Researcher: A phenylalanine lies among glutamates on a helical face of ATP--cob(I)alamin adenosyltransferase from Puniceicoccales, and a 91-residue minibinder is designed to cover it.

The target sequence is: MKAPKHSTNLDEICYPYIYETSQLCDYEILAEDLFRQIGGILTLLPEAQEELFFELHELQPLLHNLKGSIRGHCSITASNLDWLLACYRVHKEYTGSTPPGFFLPRGPLPVPQLNQAGLDAKRLLRIMFRLQIEESVEVPEILFRFCNVLANYFSVLPKIVSRAHHFEEMPSPKQSDDVDMHY

The starting binder is: MREREDPADVVYAVQQEFAREFREIYEALGLFRYPHSGLRTEAAEFYALIAEGFVRLRRALRSRSSLEEAIAELRRRFERGKAEFLERVRR

The two are predicted to dock like this:
């Protein structure tokens, strides 16, 4: 590994790969951002949310594994994917009585944080795709599947939290415009 | 079933009780404090079994099958998985 461009003092280097030109470092930082967000979400979860607490607690170390799964050995397994998919399906079924459409991403804590985590899962997918297409990096197929399920998982959790707080989700104005645009 | 509640909300509450029981086992074994312990793979497999049971419970609700029988089946699934998991812990 080349010496860092701006210092040879290891105390002035936060991450060995911080100056590399590859988007792999950006992937790793965003994965870390995401698993750090889980810590905040866990602090904010109501005690009655037993299932979400356990799932997010288990997910956090999986996201640490996700961070290292492109540069190193892929440590996301078919079992991890099956587990997350099963969790997502439970929540999807629960929220299926919610009116169809898109809702404004607001609500009681930790709804904002859950919405942001969902966005960051999509950002991971975008970086993985660019690594594959632009840099010819071999990205294990399971990581694409895992992060797709992860984004879907985070997209349904705000509905569960909102329902538990009796918070009425606000529909997106774009959704209601379609009715008037079909003159 | 109580008249005021959506059956989906009743099923969700039942799921939270099973999740609480699993969390208590996890906590008793110290797995929250030591996420890379040698038992985490087994515990994750046990929870995945329960999560699949939750999916089956929801499908039974949609098909208008007896809720009480579906909950009883989930209980049997949980107890079987728990017994298998705890047996591994003892070895």
């Amino acid at each position: 590994m080349k010496a860092p461009k701006h210092s040879t003092n290891l105390d002035e280097i936060c991450y060995p790969y911080i100056y590399e030109t590859s988007q792999l470092c950006d992937y790793e930082i965003l994965a870390e951002d995401l698993f750090r967000q889980i810590g905040g979400i866990l602090t904010l979860l109501p005690e009655a949310q037993e299932e979400l607490f356990f799932e997010l607690h288990e997910l956090q170390p999986l996201l640490h594994n996700l961070k290292g799964s492109i540069r190193g050995h892929c440590s996301i397994t078919a079992s991890n994917l099956d587990w997350l998919l099963a969790c997502y399906r439970v929540h999807k079924e629960y929220t299926g009585s919610t009116p169809p459409g898109f809702f404004l991403p607001r609500g009681p804590l930790p709804v904002p944080q859950l919405n942001q985590a969902g966005l960051d899962a999509k950002r991971l997918l975008r970086i993985m795709f660019r690594l594959q297409i632009e840099e010819s990096v071999e990205v294990p197929e399971i990581l694409f599947r895992f992060c797709n399920v992860l984004a879907n998982y985070f997209s349904v959790l705000p509905k569960i939290v909102s329902r538990a707080h009796h918070f009425e989700e606000m529909p997106s104005p774009k959704q209601s415009d379609d009715v008037d645009m079909h003159y | 079933m109580r008249e005021r509640e959506d059956p989906a909300d009743v099923v969700y509450a039942v799921q939270q009780e099973f999740a609480r029981e699993f969390r208590e086992i996890y906590e008793a074994l110290g797995l929250f404090r030591y996420p890379h312990s040698g038992l985490r793979t087994e515990a994750a497999e046990f929870y995945a079994l329960i999560a699949e049971g939750f999916v089956r419970l929801r499908r039974a609700l949609r098909s208008r099958s007896s809720l009480e029988e579906a909950i009883a089946e989930l209980r049997r699934r949980f107890e079987r998985g728990k017994a298998e998991f705890l047996e591994r812990v003892r070895r």

Modeller: That residue is the target's Phe54, and the binder meets the site mainly with its first two helices. All structures and binding effects here are model predictions, not experimental findings. Each variant carries substitutions in the binder and is compared with the baseline, the best design so far.

Researcher: Are glutamate in place of Asp9, arginine in place of Ala51 and glutamine in place of Arg62 likely to strengthen binding?

Modeller: No, they probably weaken it, and no reliable complex emerges. In the baseline, Asp9 bonds to the target's Tyr94 and Arg163, Ala51 rests against its Ala86, and Arg62 pairs with its Glu93. Crowding or disturbed charge pairs could be responsible.

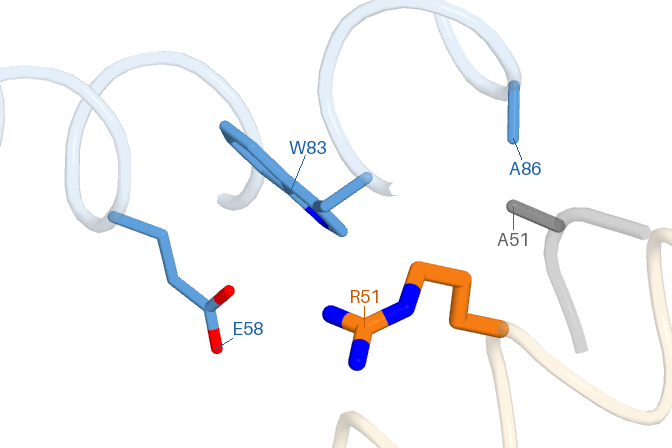
Arginine in place of Ala51 near the target's Glu58, Trp83 and Ala86, with the old side chain gray, the new orange and target residues blue. In every panel, a dashed line is a polar contact in that particular model; only those that persist from model to model count as bonds in the text.

Researcher: Do serine in place of Asp6, isoleucine in place of Tyr47, tryptophan in place of Phe54 and histidine in place of Arg62 make a better or worse binder?

Modeller: A worse one, by prediction, with its placement uncertain. These substitutions put at risk salt bridges to the target's Arg163 and Glu93, a hydrogen bond to its Glu55, and packing against its Phe54 and Val90. None can be blamed individually.

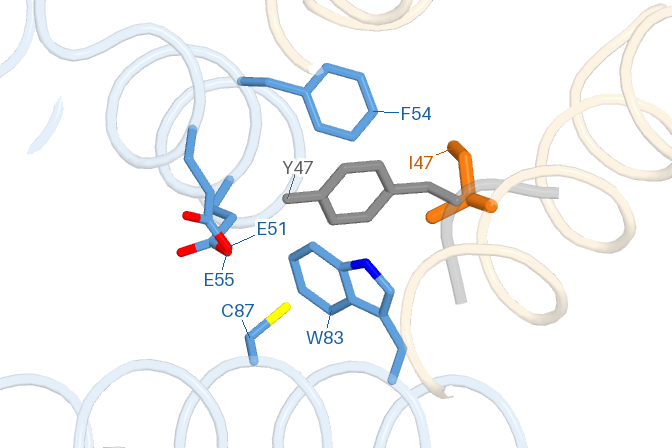
Isoleucine in place of Tyr47, overlaid on the earlier pose near the target's Phe54 and Glu55.

Researcher: Tag tyrosine in place of Gln15, methionine in place of Leu29 and phenylalanine in place of Arg58 as better, worse or tie.

Modeller: Better, by a large predicted margin, so this becomes the baseline. Gln15 only grazes the target's Glu51 and Val90, whereas tyrosine packs against both and hydrogen-bonds to its Glu55. Phe58 lies on the target's Glu93 and Tyr94, as arginine did, and position 29 stays out of contact. The rings plausibly cover this surface better than flexible polar chains.

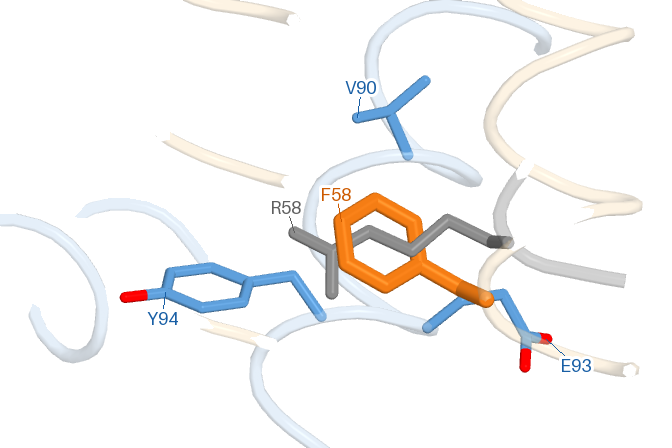
Phenylalanine in place of Arg58 beside the target's Val90, Glu93 and Tyr94.

Researcher: Would you keep or drop asparagine in place of Tyr26, glutamine in place of Glu45, phenylalanine in place of Tyr47 and arginine in place of Phe54?

Modeller: Drop them; predicted binding suffers badly, with no dependable pose. In the baseline both tyrosines pack on the target's Phe54, Glu45 bonds to its Ser79, and the binder's Phe54 skims its Val90. Losing the Tyr26 ring may matter, but the effects are entangled.

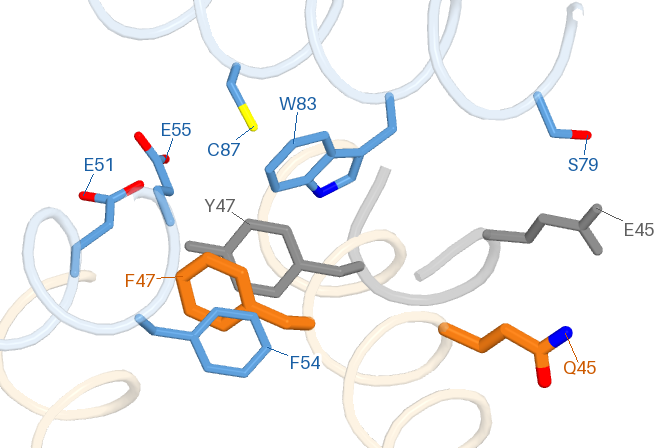
Phenylalanine in place of Tyr47 and glutamine in place of Glu45, with the target's Phe54, Glu55 and Ser79.

Researcher: Is leucine in place of Tyr12 likely to strengthen binding?

Modeller: No, it probably weakens it. This first-helix tyrosine hydrogen-bonds to the target's Glu51 and His91, and packs against those two, Tyr94 and Ile160. Leucine retains only the Tyr94 contact, apparently lacking the reach and the hydroxyl this spot suits.

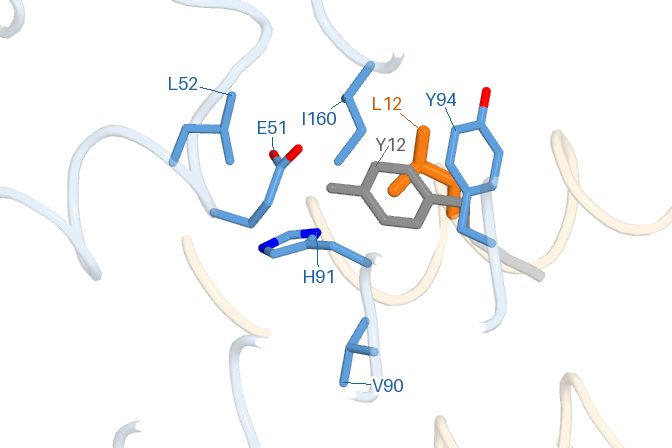
Leucine in place of Tyr12 among the target's Glu51, His91, Tyr94 and Ile160.

Researcher: Is the binder better or worse with asparagine in place of Asp6, glutamate in place of Tyr15 and glycine in place of Glu45?

Modeller: Much worse in the prediction, which finds no trustworthy arrangement. Asparagine lacks the charge that pairs with the target's Arg163, and glycine has no side chain for its Ser79. Glu15 would put an acid beside the target's Glu51 and Glu55. Any of these could contribute.

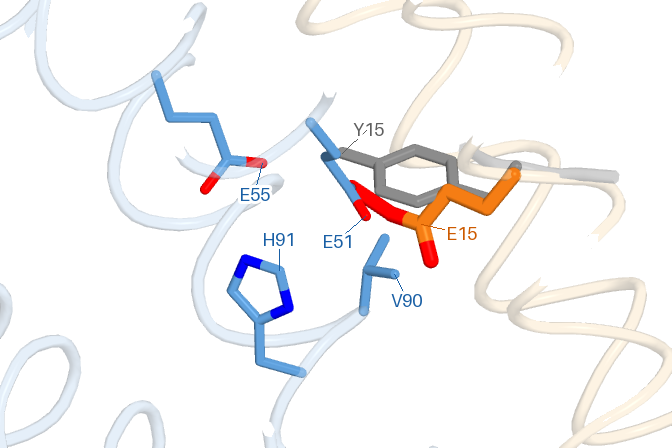
Glutamate in place of Tyr15 near the target's Glu51, Glu55 and Val90.

Researcher: How would you tag glutamate in place of Ala48: better, worse or tie?

Modeller: Worse, as modelled. This second-helix alanine sits against the target's Trp83, while glutamate ends up beside its Asp82, where like charges probably repel. The binder's Tyr26 and Arg40 also lose their bonds to the target's Glu58.

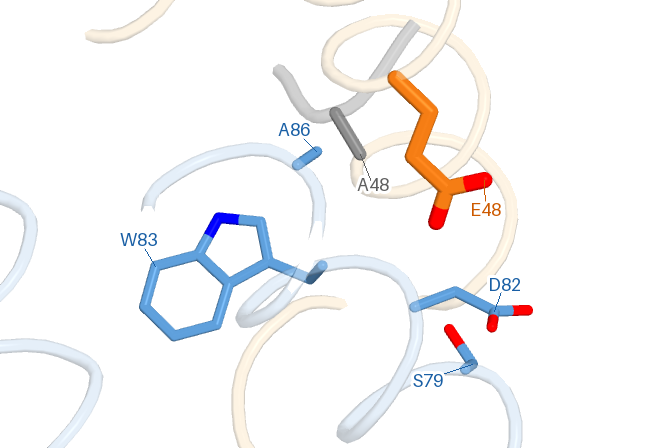
Glutamate in place of Ala48 near the target's Asp82 and Trp83.

Researcher: Keep or drop lysine in place of Tyr47?

Modeller: Drop it; computed binding suffers. Tyrosine packs on the target's Phe54, Glu55 and Cys87. Lysine trades these for a salt bridge to its Glu51 and contact with its Trp83. Even on an acidic face, a new charge pair seems not to repay the loss of a well-seated ring.

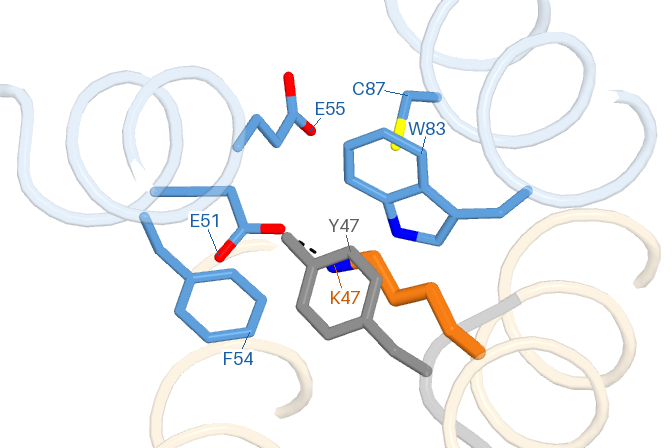
Lysine in place of Tyr47 among the target's Glu51, Phe54, Glu55 and Trp83.

Researcher: Is alanine in place of Glu21 likely to strengthen binding?

Modeller: Yes, likely, and it joins the baseline. Neither residue touches the target consistently, so contacts don't explain the gain. Alanine may stabilize the first helix, or shedding a negative charge may help near an acidic surface.

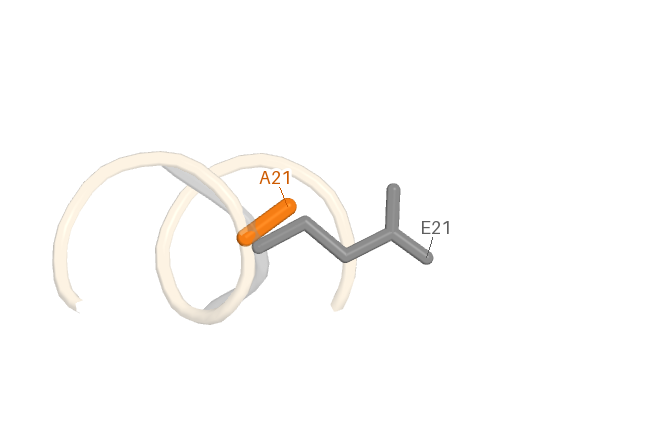
Alanine in place of Glu21, with no target residue close enough to draw.

Researcher: Do phenylalanine in place of Tyr15, isoleucine in place of Val55 and lysine in place of Arg59 make it better or worse?

Modeller: Neither; predicted binding stays comparable, and the baseline stands. Phe15 still packs on the target's Glu51 and Val90, without bonding to its Glu55. Ile55 covers the target's Arg89 and Val90 as valine does. Lys59 touches the target's Glu93 but loses both that salt bridge and an unfavorable approach to its Arg89. At position 15, the ring may matter more than the hydroxyl.

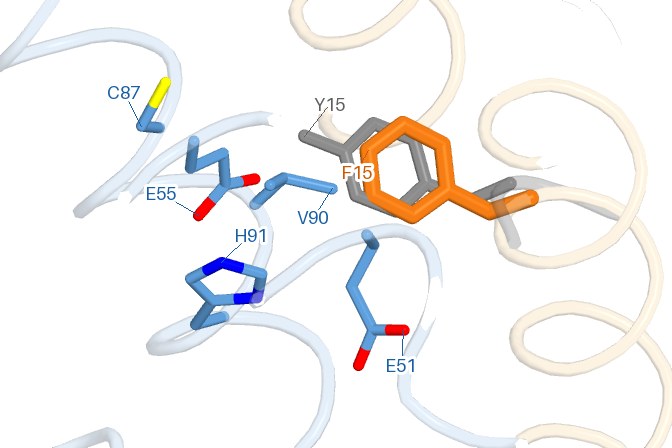
Phenylalanine in place of Tyr15 beside the target's Glu51, Glu55 and Val90.

Researcher: Which tag fits glutamine in place of Tyr15, glutamate in place of Ala21 and arginine in place of Phe58?

Modeller: Worse, with a large predicted loss. Gln15 hardly reaches the target's Glu51 and Val90, though Arg58 keeps the same neighbors. The binder's Ala8 leaves the target's Tyr94, and its Tyr12 leaves the target's Glu51. This is the starting sequence apart from Met29, which suggests the earlier gain comes from one or both rings.

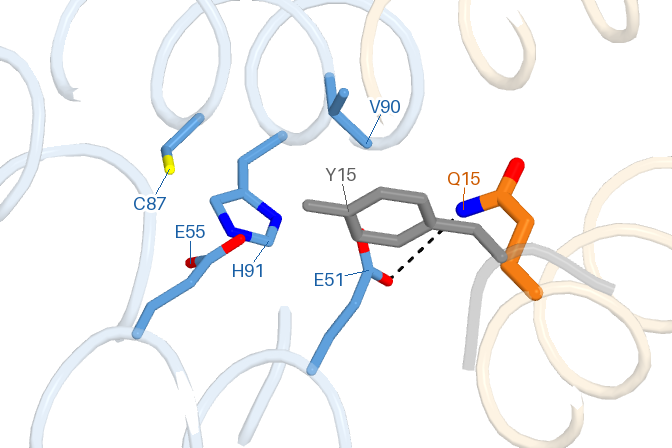
Glutamine in place of Tyr15 near the target's Glu51, Glu55 and Val90.

Researcher: Would you keep isoleucine in place of Val11, methionine in place of Phe22, asparagine in place of His36 and glutamine in place of Glu45?

Modeller: Keep them; predicted binding improves, giving a new baseline. Met22 still packs on the target's Phe54, Gln45 still bonds to its Ser79, position 36 still brushes its Asn65, and position 11 makes no lasting contact. The binder's Ala19 and Arg40 gain packing on the target's Glu50 and Glu58, respectively. Such similar contacts don't reveal which substitution helps.

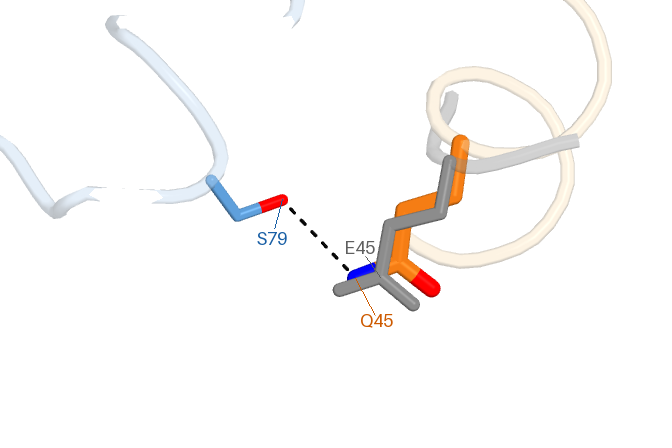
Glutamine in place of Glu45 beside the target's Ser79.

Researcher: Are glutamate in place of Tyr26, alanine in place of Glu73 and alanine in place of Arg88 likely to strengthen binding?

Modeller: No, they probably weaken it greatly. Tyr26 packs on the target's Phe54 and Glu58 and hydrogen-bonds to the latter. Glutamate gives that up and sets acid against acid. The binder's Tyr12 and Tyr15 also lose packing on the target's Glu51. Both alanines are on the third helix, out of contact, though they could affect the fold.

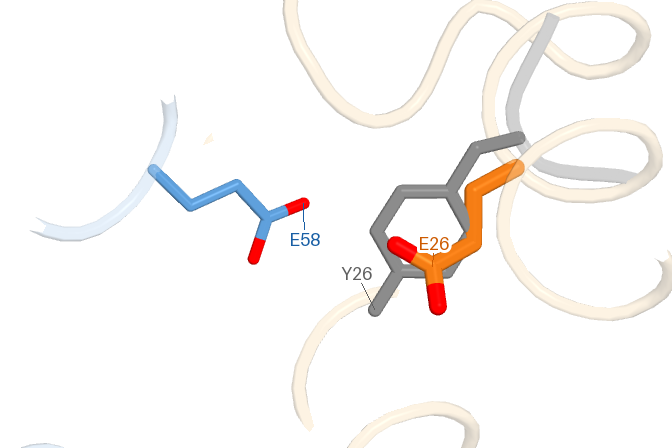
Glutamate in place of Tyr26 near the target's Glu58, with the old binder overlaid on the new pose.

Researcher: Better or worse with glutamine in place of Glu3, glutamate in place of Tyr26 and aspartate in place of Tyr34?

Modeller: A worse binder, the model predicts. Loop positions 3 and 34 have no stable target contact before or after, while Glu26 again faces the target's Glu58. Two losses with different accompanying substitutions point to position 26, although neither isolates it.

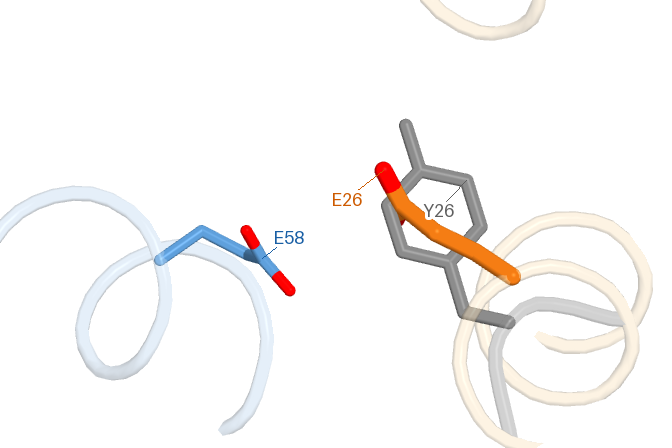
Glutamate in place of Tyr26 beside the target's Glu58, with the old binder superimposed on this variant's pose.

Researcher: Tag tyrosine in place of Asp9, arginine in place of Tyr12 and histidine in place of Gln16.

Modeller: Worse, by prediction. Arg12 forms a salt bridge with the target's Glu51 and keeps most of tyrosine's neighbors, while His16 adds contacts along the target's Ala48 to Glu50. But Tyr9 loses aspartate's bonds to the target's Tyr94 and Arg163, and the binder's Asp6 also lets go of Arg163. Those losses may outweigh the additions.

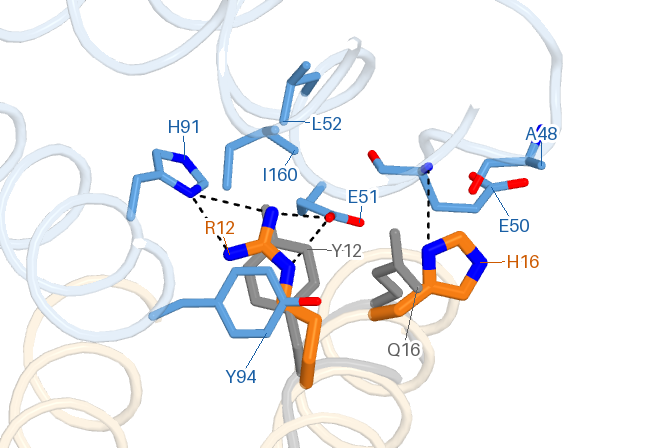
Arginine in place of Tyr12 and histidine in place of Gln16, with the target's Ala48, Glu50, Glu51 and His91.

Researcher: Keep or drop tyrosine in place of Met22, histidine in place of Arg59 and lysine in place of Arg62?

Modeller: Drop them; modelled binding suffers. Tyr22 still packs on the target's Phe54. Lys62 preserves a salt bridge to the target's Glu93, whereas His59 replaces one with a hydrogen bond. The binder's Pro35 also leaves the target's Pro61. Weaker charge pairing is one possible cause.

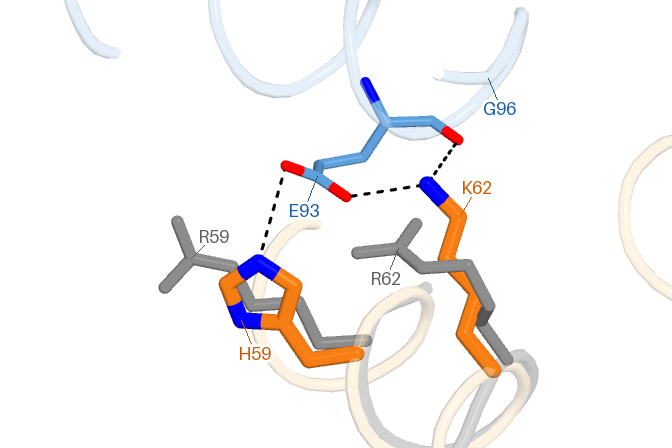
Lysine in place of Arg62 and histidine in place of Arg59 near the target's Glu93.

Researcher: Are methionine in place of Ala8, tryptophan in place of Arg23 and leucine in place of Phe58 likely to strengthen binding?

Modeller: No, they probably weaken it. Met8 and Leu58 both stay on the target's Tyr94, and leucine adds its Val90. Trp23 spreads over the target's Phe53, Phe54 and His57 but forfeits arginine's salt bridge to its Glu50. The added hydrophobic contact may not make up for that pair or the Phe58 ring.

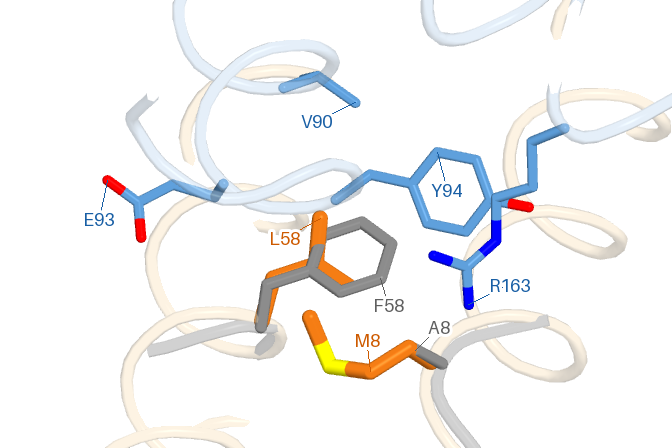
Leucine in place of Phe58 and methionine in place of Ala8, with the target's Val90, Glu93 and Tyr94.

Researcher: Is it better or worse with glutamine in place of Arg4, arginine in place of Glu5 and isoleucine in place of Val89?

Modeller: Neither; computed binding stays comparable, so the baseline is unchanged. These positions, in the opening loop and third helix, engage the target in neither version.

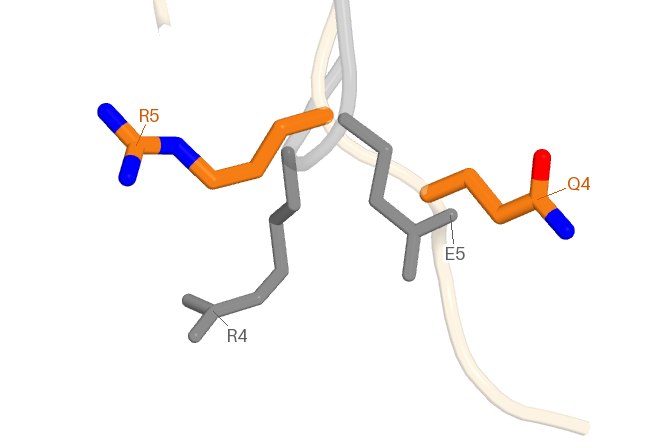
Glutamine in place of Arg4 and arginine in place of Glu5, with the old binder overlaid on the new pose and no target residue near enough to draw.

Researcher: Which design is best overall?

Modeller: The one carrying Ile11, Tyr15, Ala21, Met22, Met29, Asn36, Gln45 and Phe58. It has a confidently modelled interface and is predicted to bind far better than the start.

Its sequence is: MREREDPADVIYAVYQEFARAMREIYEAMGLFRYPNSGLRTEAAQFYALIAEGFVRLFRALRSRSSLEEAIAELRRRFERGKAEFLERVRR

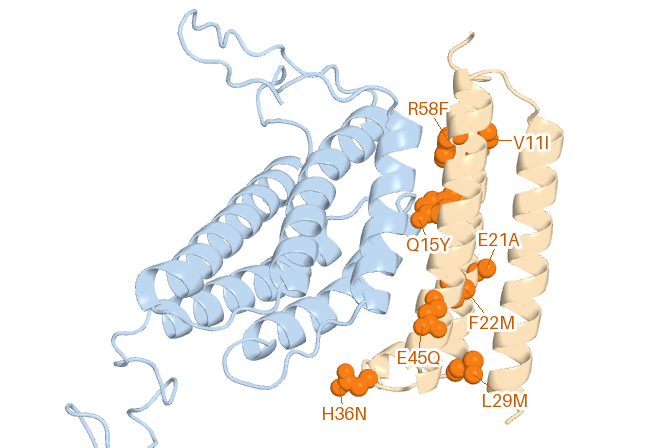
The final complex, with the target pale blue, the binder pale orange and side chains that differ from the start as orange spheres.

Researcher: What does this target want from a binder?

Modeller: The predictions favor aromatic rings across its helical face. Single substitutions support the binder's Tyr12, by the target's Glu51 and His91, and Tyr47, against its Phe54. Combined substitutions suggest tyrosine at binder position 26, tyrosine or phenylalanine at 15, and phenylalanine at 58.

Around those rings, they favor complementary charges, again on combined evidence: binder aspartates at 6 and 9 for the target's Arg163, and arginines at 23, 59 and 62 for its Glu50 and Glu93. Alanine suits binder positions 21 and 48. They argue against acids facing the target's Glu51, Glu55, Glu58 or Asp82, and against trading a well-packed ring for a salt bridge.